Student: The target is the N-acetyltransferase GCN5 from Gammaproteobacteria: MEIRVFRQEDFEEVITLWERCDLLRPWNDPEMDIERKMNHDVSLFLVAEVNGEVVGTVMGGYDGHRGSAYYLGVHPEFRGRGIANAVA

The starting design is a 90-residue minibinder: MELSPEELRRERLRYRLVEALLMAYLALKLGEDPEAGRYRFRVSREGDTLTIDMRGVFPDDPDFNFDFSMEVPVSVRDDPEAFVRAFLRQ

Computed backbone of the complex, before any changes:
Amino acid sequence: MEIRVFRQEDFEEVITLWERCDLLRPWNDPEMDIERKMNHDVSLFLVAEVNGEVVGTVMGGYDGHRGSAYYLGVHPEFRGRGIANAVA
Amino acid sequence: MELSPEELRRERLRYRLVEALLMAYLALKLGEDPEAGRYRFRVSREGDTLTIDMRGVFPDDPDFNFDFSMEVPVSVRDDPEAFVRAFLRQ
């Protein structure tokens, strides 16, 4: 499992993930939210990856005063990918 | 194939682990609690060592409640692989 910064090629996979996580509302524009983030600062837009697949995201930010976190989600079908064998 | 109750619990734990990992690294990079969701953080620094205190509270599934602390070198802010290794050791 790896954590990295979001990249442009993740766009469609991340939108699909957010749909599967029920993170999208009718008043949200997730594609625009990503585009604005890409044009500002992506350094806190984090992606969790397993075997080349995006399994989780958090869109973190800092406005000069406070940190923020939006779009926290984990793929609901992320099971059996090595972690299923982890005995706590 | 039907999952047993224990298998279902492990799937939920795995899911929560990924969430916790993402939020913990974000808080560490911010140096503060982003105050989002069911996680709370305190990030402090002493010399070249960061301490992250993390608490997760899940009212609907309290068996997943946790509270732990870990120490990592400051360099981990730029080394996510090192952070993931340290986090998963907990």

How does it sit?

Tutor: Every structure, gain, loss and neutral effect here is a computational estimate, not a measurement. The binder lays its first helix across the target's strands and neighboring loops. Its Val18, Leu21, Leu22, Met23 and Leu26 cover a largely nonpolar surface that includes target Met1, Ile3, Val58, Leu72 and Val74. Just past the helix, binder Glu32 hydrogen-bonds to the backbone of target Gly67, and Glu35 forms a salt bridge with target Arg66.

Student: What does L21E do?

Tutor: Computed binding goes down sharply. Binder Leu21 rests on target Met1 and Ile3, and with glutamate no reliable complex is predicted. Burying a charge against those greasy side chains is probably costly.

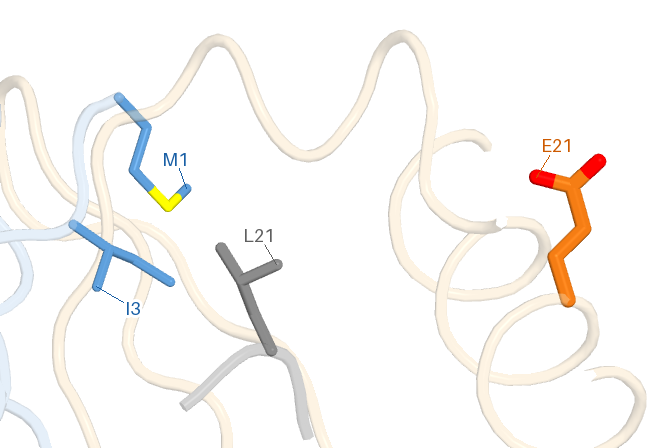
L21E, overlaid on the earlier pose, is shown by target Met1 and Ile3, with the old side chain gray, the new one orange and target residues blue. Here and below, any dashes link polar atoms that lie close in one sampled model; the discussion ignores those that don't recur across predictions.

Student: What about E19V+L26I+E32L+P34S?

Tutor: The calculation strongly disfavors it. The substitutions alter binder Leu26, which lies on target Leu44, Val58, Gly60 and Ala69, and remove the side chain of Glu32, the residue bonded to target Gly67. The placement becomes uncertain, and no single change can be blamed.

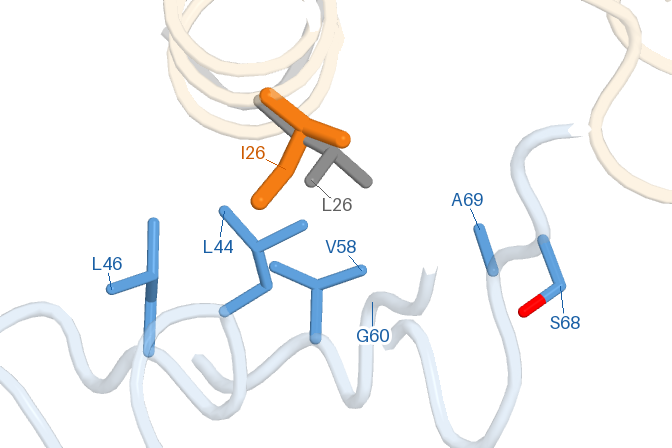
L26I is shown with target Leu44, Val58, Gly60 and Ala69.

Student: And L21F?

Tutor: It is expected to hurt badly, leaving no dependable binding mode. Phenylalanine is nonpolar like leucine, so shape may also matter beside target Met1 and Ile3.

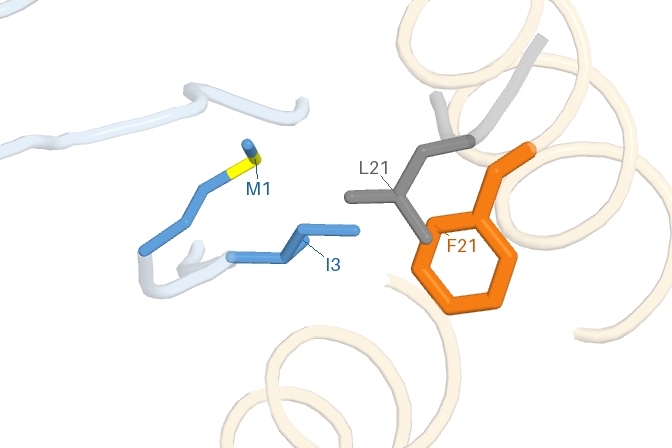
L21F is overlaid on the earlier pose beside target Met1 and Ile3.

Student: How does Y15I fare?

Tutor: Computed binding goes up, making this candidate the current lead. Binder Tyr15 touches target Val74, while isoleucine touches Pro76 as well. A compact, branched side chain seems to suit this nonpolar loop, even though the salt bridge from binder Glu35 disappears.

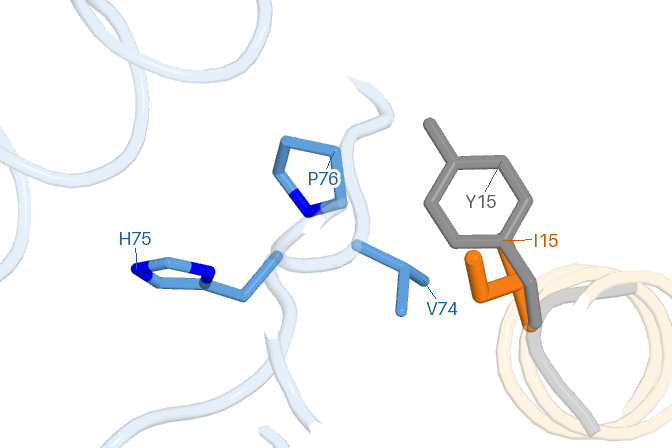
Y15I is shown with target Val74, His75 and Pro76.

Student: What happens with P34N?

Tutor: It is disfavored by the calculation. Binder Pro34 sits against target Ser68 and Ala69, whereas asparagine finds no lasting partner. Binder Ala36 also leaves Ala69, suggesting that this strand loosens.

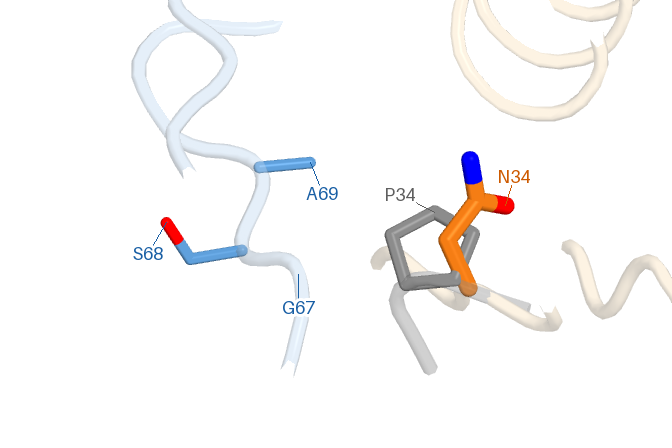
P34N is shown with target Gly67, Ser68 and Ala69.

Student: And R14Y?

Tutor: Computed binding falls steeply. In the current lead, binder Arg14 only grazes target Arg79, Gly80, Ile83 and Ala84. Tyrosine meets target Phe78, but the whole binder shifts, so the ring may not fit the original arrangement.

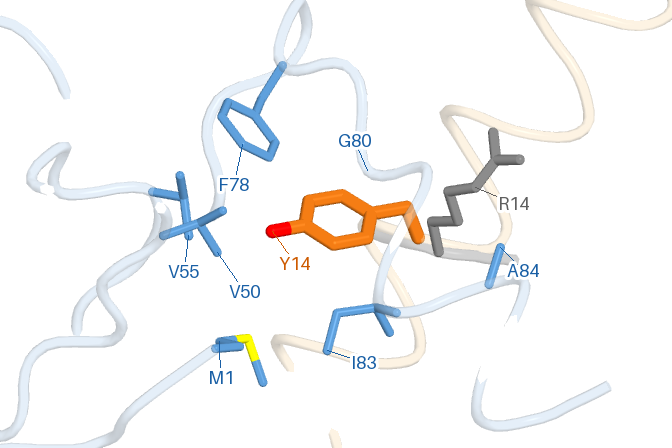
R14Y is shown with target Phe78, Gly80, Ile83 and Ala84.

Student: What does M23F change?

Tutor: It is expected to be about neutral, so the lead stands. Binder Met23 touches target Ala69 and Leu72, and phenylalanine keeps only Leu72. The ring appears tolerated without adding anything.

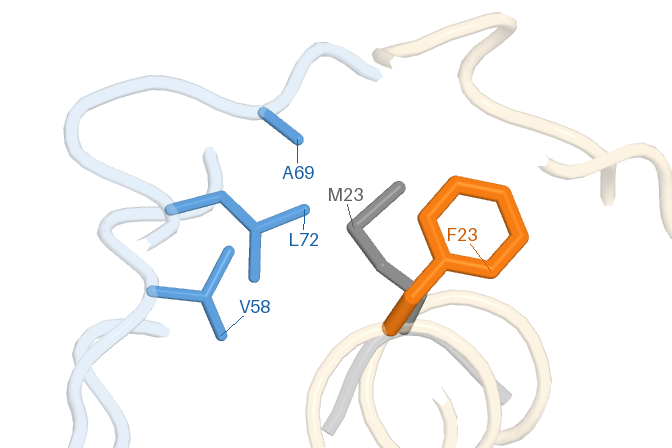
M23F is shown with target Val58, Ala69 and Leu72.

Student: How about L30F?

Tutor: The calculation disfavors it heavily. Binder Leu30 nestles among target Leu44, Tyr62 and Gly67, and with phenylalanine the complex is no longer predicted with confidence. The ring is plausibly too bulky.

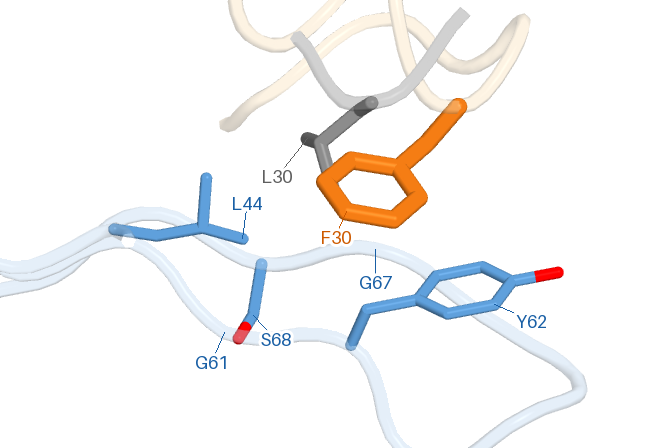
L30F is shown with target Leu44, Tyr62 and Gly67.

Student: And L30M?

Tutor: It is expected to hurt. Methionine keeps target Leu44 and Gly67 but misses Tyr62, and binder Pro34 loses target Ser68 and Ala69. The Glu35 salt bridge returns, apparently without making up the difference.

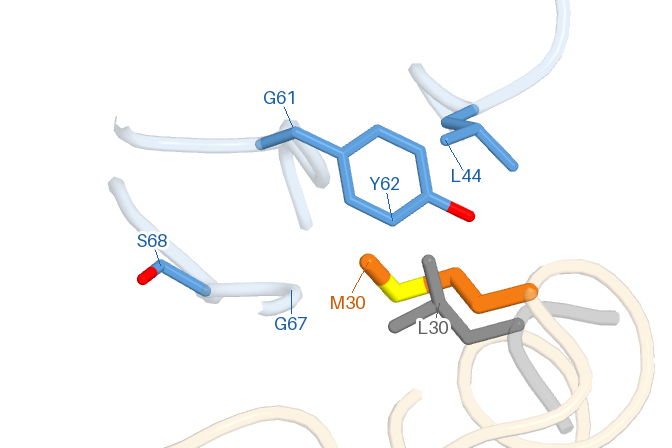
L30M is shown with target Leu44, Tyr62 and Gly67.

Student: What comes of E11W?

Tutor: Computed binding is essentially unchanged, and the substitution is not kept. Binder Glu11 skims target Phe78 and Arg79, while tryptophan leans on Pro76 and Arg79. Extra contact at this edge seems to count for little.

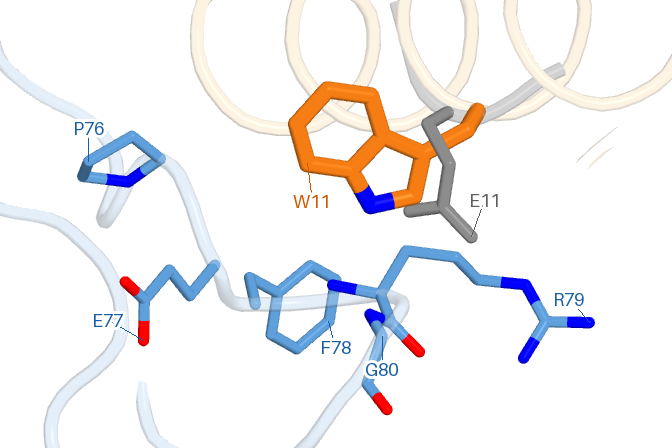
E11W is shown with target Pro76, Phe78 and Arg79.

Student: And V18L?

Tutor: The calculation is indifferent, so valine stays. Binder Val18 touches target Met1 and Val74, and leucine adds Ala48, Val55 and Phe78. However, binder Leu22 loses target Leu46 and Ala48, which may cancel the gain.

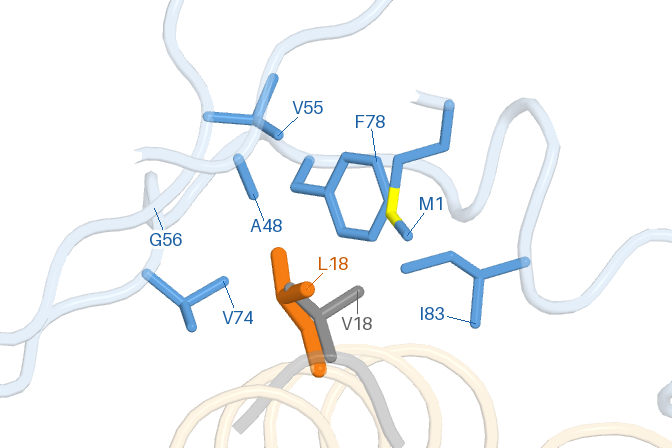
V18L is shown with target Met1, Ala48, Val55, Val74 and Phe78.

Student: What about L13I+E19G+M54W+M70F?

Tutor: It is expected to hurt greatly, and no trustworthy placement emerges. Of these binder residues, only Glu19 has a steady target contact, with Val74. Glycine could weaken the helix, or the larger residues at 54 and 70 could strain the fold, but the effects cannot be separated.

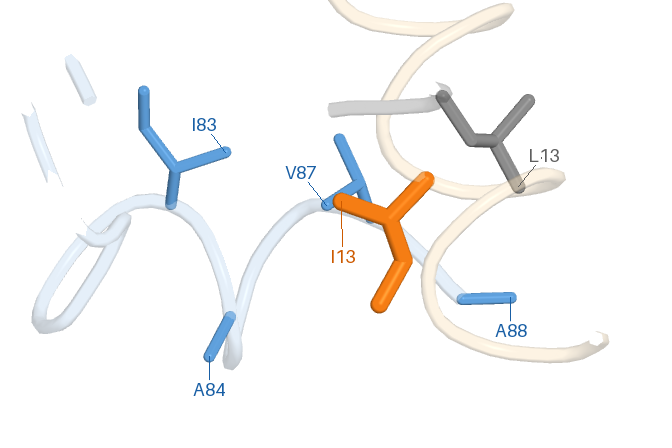
L13I is overlaid on the earlier pose near target Ile83, Ala84, Val87 and Ala88.

Student: How does R14H do?

Tutor: Computed binding drops a long way, with no clear docking arrangement. Both rings tried at binder position 14 thus do poorly. Arginine's flexibility or charge may matter, though its light contacts do not explain so large an effect.

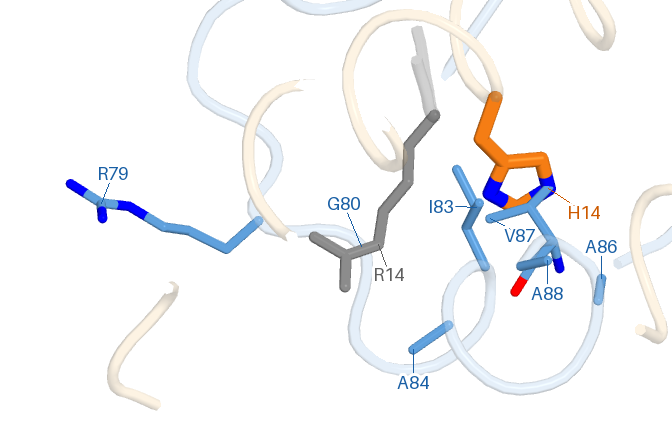
R14H is overlaid on the earlier pose near target Arg79, Gly80, Ile83 and Ala84.

Student: And A36H?

Tutor: It is favored by the calculation and joins Y15I in the current lead. Binder Ala36 touches target Ala69, and histidine extends to Leu72 too, probably covering nonpolar surface that a methyl group cannot reach.

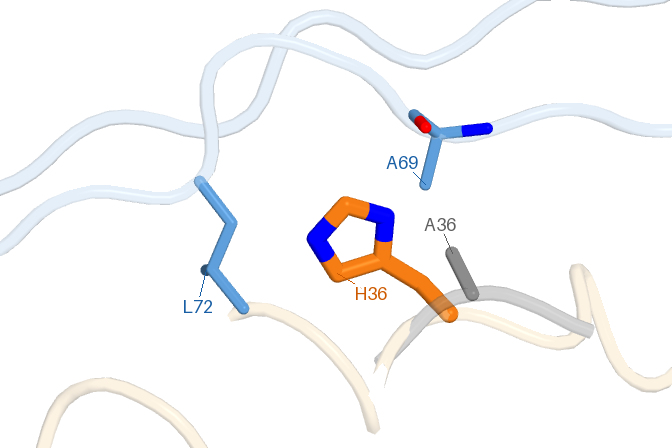
A36H is shown with target Ala69 and Leu72.

Student: What does E32R do?

Tutor: Computed binding goes far down. Binder Glu32 lies against target Arg66 and hydrogen-bonds to the Gly67 backbone. Arginine bonds to target Tyr62 instead, and the binder moves, pulling its Leu22 off target Leu72 and its Leu26 off Ala69. Repulsion from Arg66 may contribute.

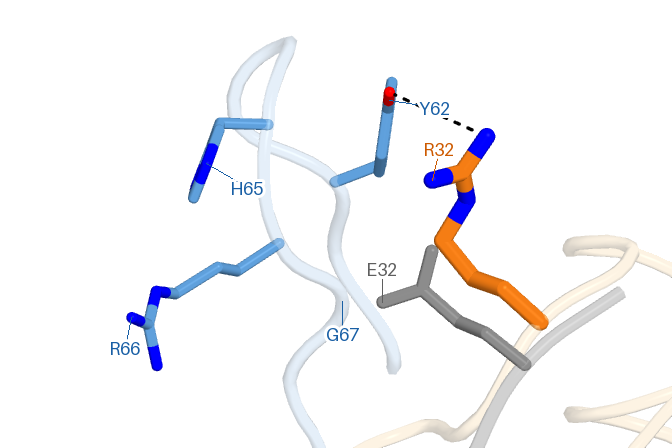
E32R is shown with target Tyr62, Arg66 and Gly67.

Student: How about L17R+L30I+E32A+P34I?

Tutor: This candidate is expected to help and becomes the current lead. Binder Ile30 keeps leucine's partners, target Leu44, Tyr62 and Gly67. Ala32 gives up glutamate's hydrogen bond and rests on Tyr62, while Ile34 touches Gly67 in place of Ser68 and Ala69. New hydrogen bonds join binder Lys29 to the backbone of target Ser43, and the backbones of binder Asp33 and target Gly67. Binder position 17 stays off the interface. The loop seems better seated, but the credit belongs to the set.

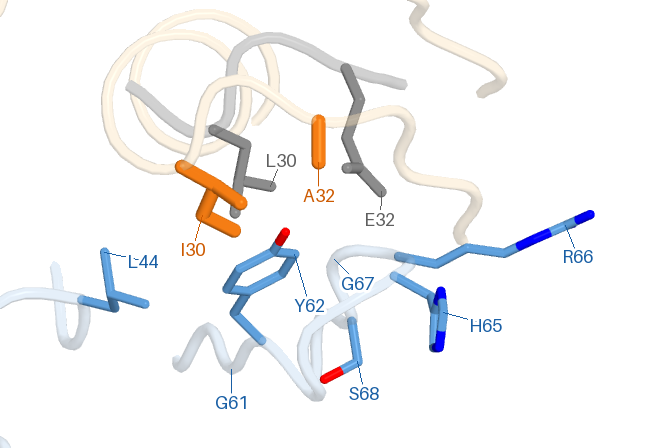
L30I+E32A is shown with target Leu44, Tyr62, Arg66 and Gly67.

Student: And V18M+L21F+I30V+A32S?

Tutor: The calculation disfavors it. Binder Met18 gains target Phe78, Phe21 gains Met1, and Ser32 trades Tyr62 for a hydrogen bond to the His65 backbone. But the shorter Val30 loses target Gly67, and binder Lys29 lets go of Ser43 and Leu44. Those losses may outweigh the gains, though no substitution is isolated.

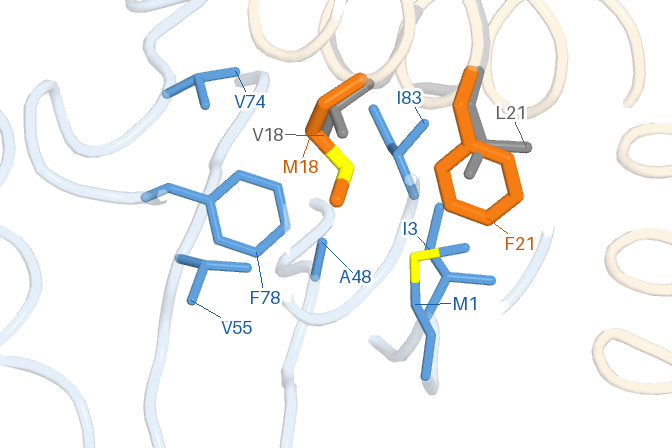
V18M+L21F is shown with target Met1, Ile3, Val74 and Phe78.

Student: What about R14Y+L21V+I34N+V84F?

Tutor: Computed binding goes down substantially. Binder position 14 moves from target Phe78 to Val74, Glu77 and Val87, and position 84 from target Ile3 to Met1. Val21 adds Met1 and Asn34 keeps Gly67, but the hydrogen bond from binder Lys29 is lost. Tyrosine at 14 and asparagine at 34 are each disfavored in earlier candidates, so they are suspects here.

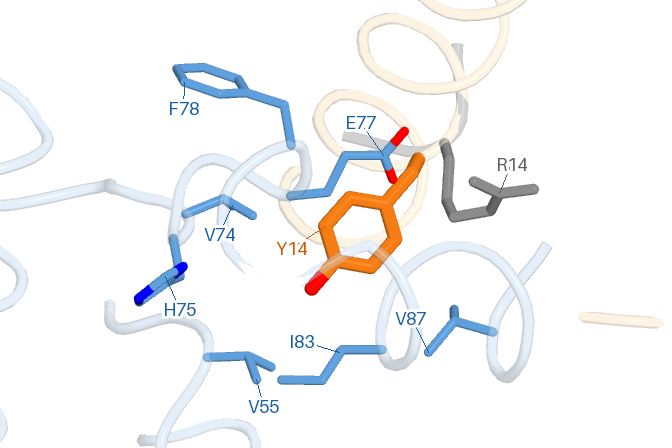
R14Y is shown with target Val74, Glu77, Phe78 and Val87.

Student: Which design comes out best?

Tutor: The one carrying Y15I+L17R+L30I+E32A+P34I+A36H, with a confidently modelled interface and far better computed binding than the start: MELSPEELRRERLRIRRVEALLMAYLALKIGADIEHGRYRFRVSREGDTLTIDMRGVFPDDPDFNFDFSMEVPVSVRDDPEAFVRAFLRQ

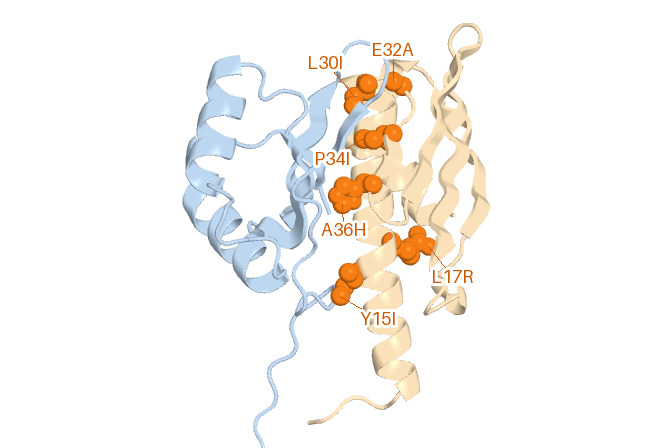
The final complex is shown with the target pale blue, the binder pale orange and side chains that differ from the start as orange spheres.

Student: So what does this target want from a binder?

Tutor: The predictions favor a helix with a mostly aliphatic face. Binder Leu22 and Leu26 lie centrally on the target's strands around Val58, flanked by Val18 and Met23, with Leu21 on target Ile3. At one end, they favor isoleucine at 15 against target Val74 and Pro76, with arginine retained at 14. At the other, they favor leucine or isoleucine at 30, beside target Leu44 and Tyr62. Ala32 and Ile34 do well as part of a set that brings hydrogen bonds to the backbone of target Ser43 and Gly67, and histidine at 36 usefully reaches target Leu72.

The predictions argue against glutamate or phenylalanine at binder position 21, tyrosine or histidine at 14, phenylalanine or methionine at 30, arginine at 32 and asparagine at 34. Extra bulk at 11, 18 or 23 brings no computed gain, so fit appears to matter more than simply touching more of the target.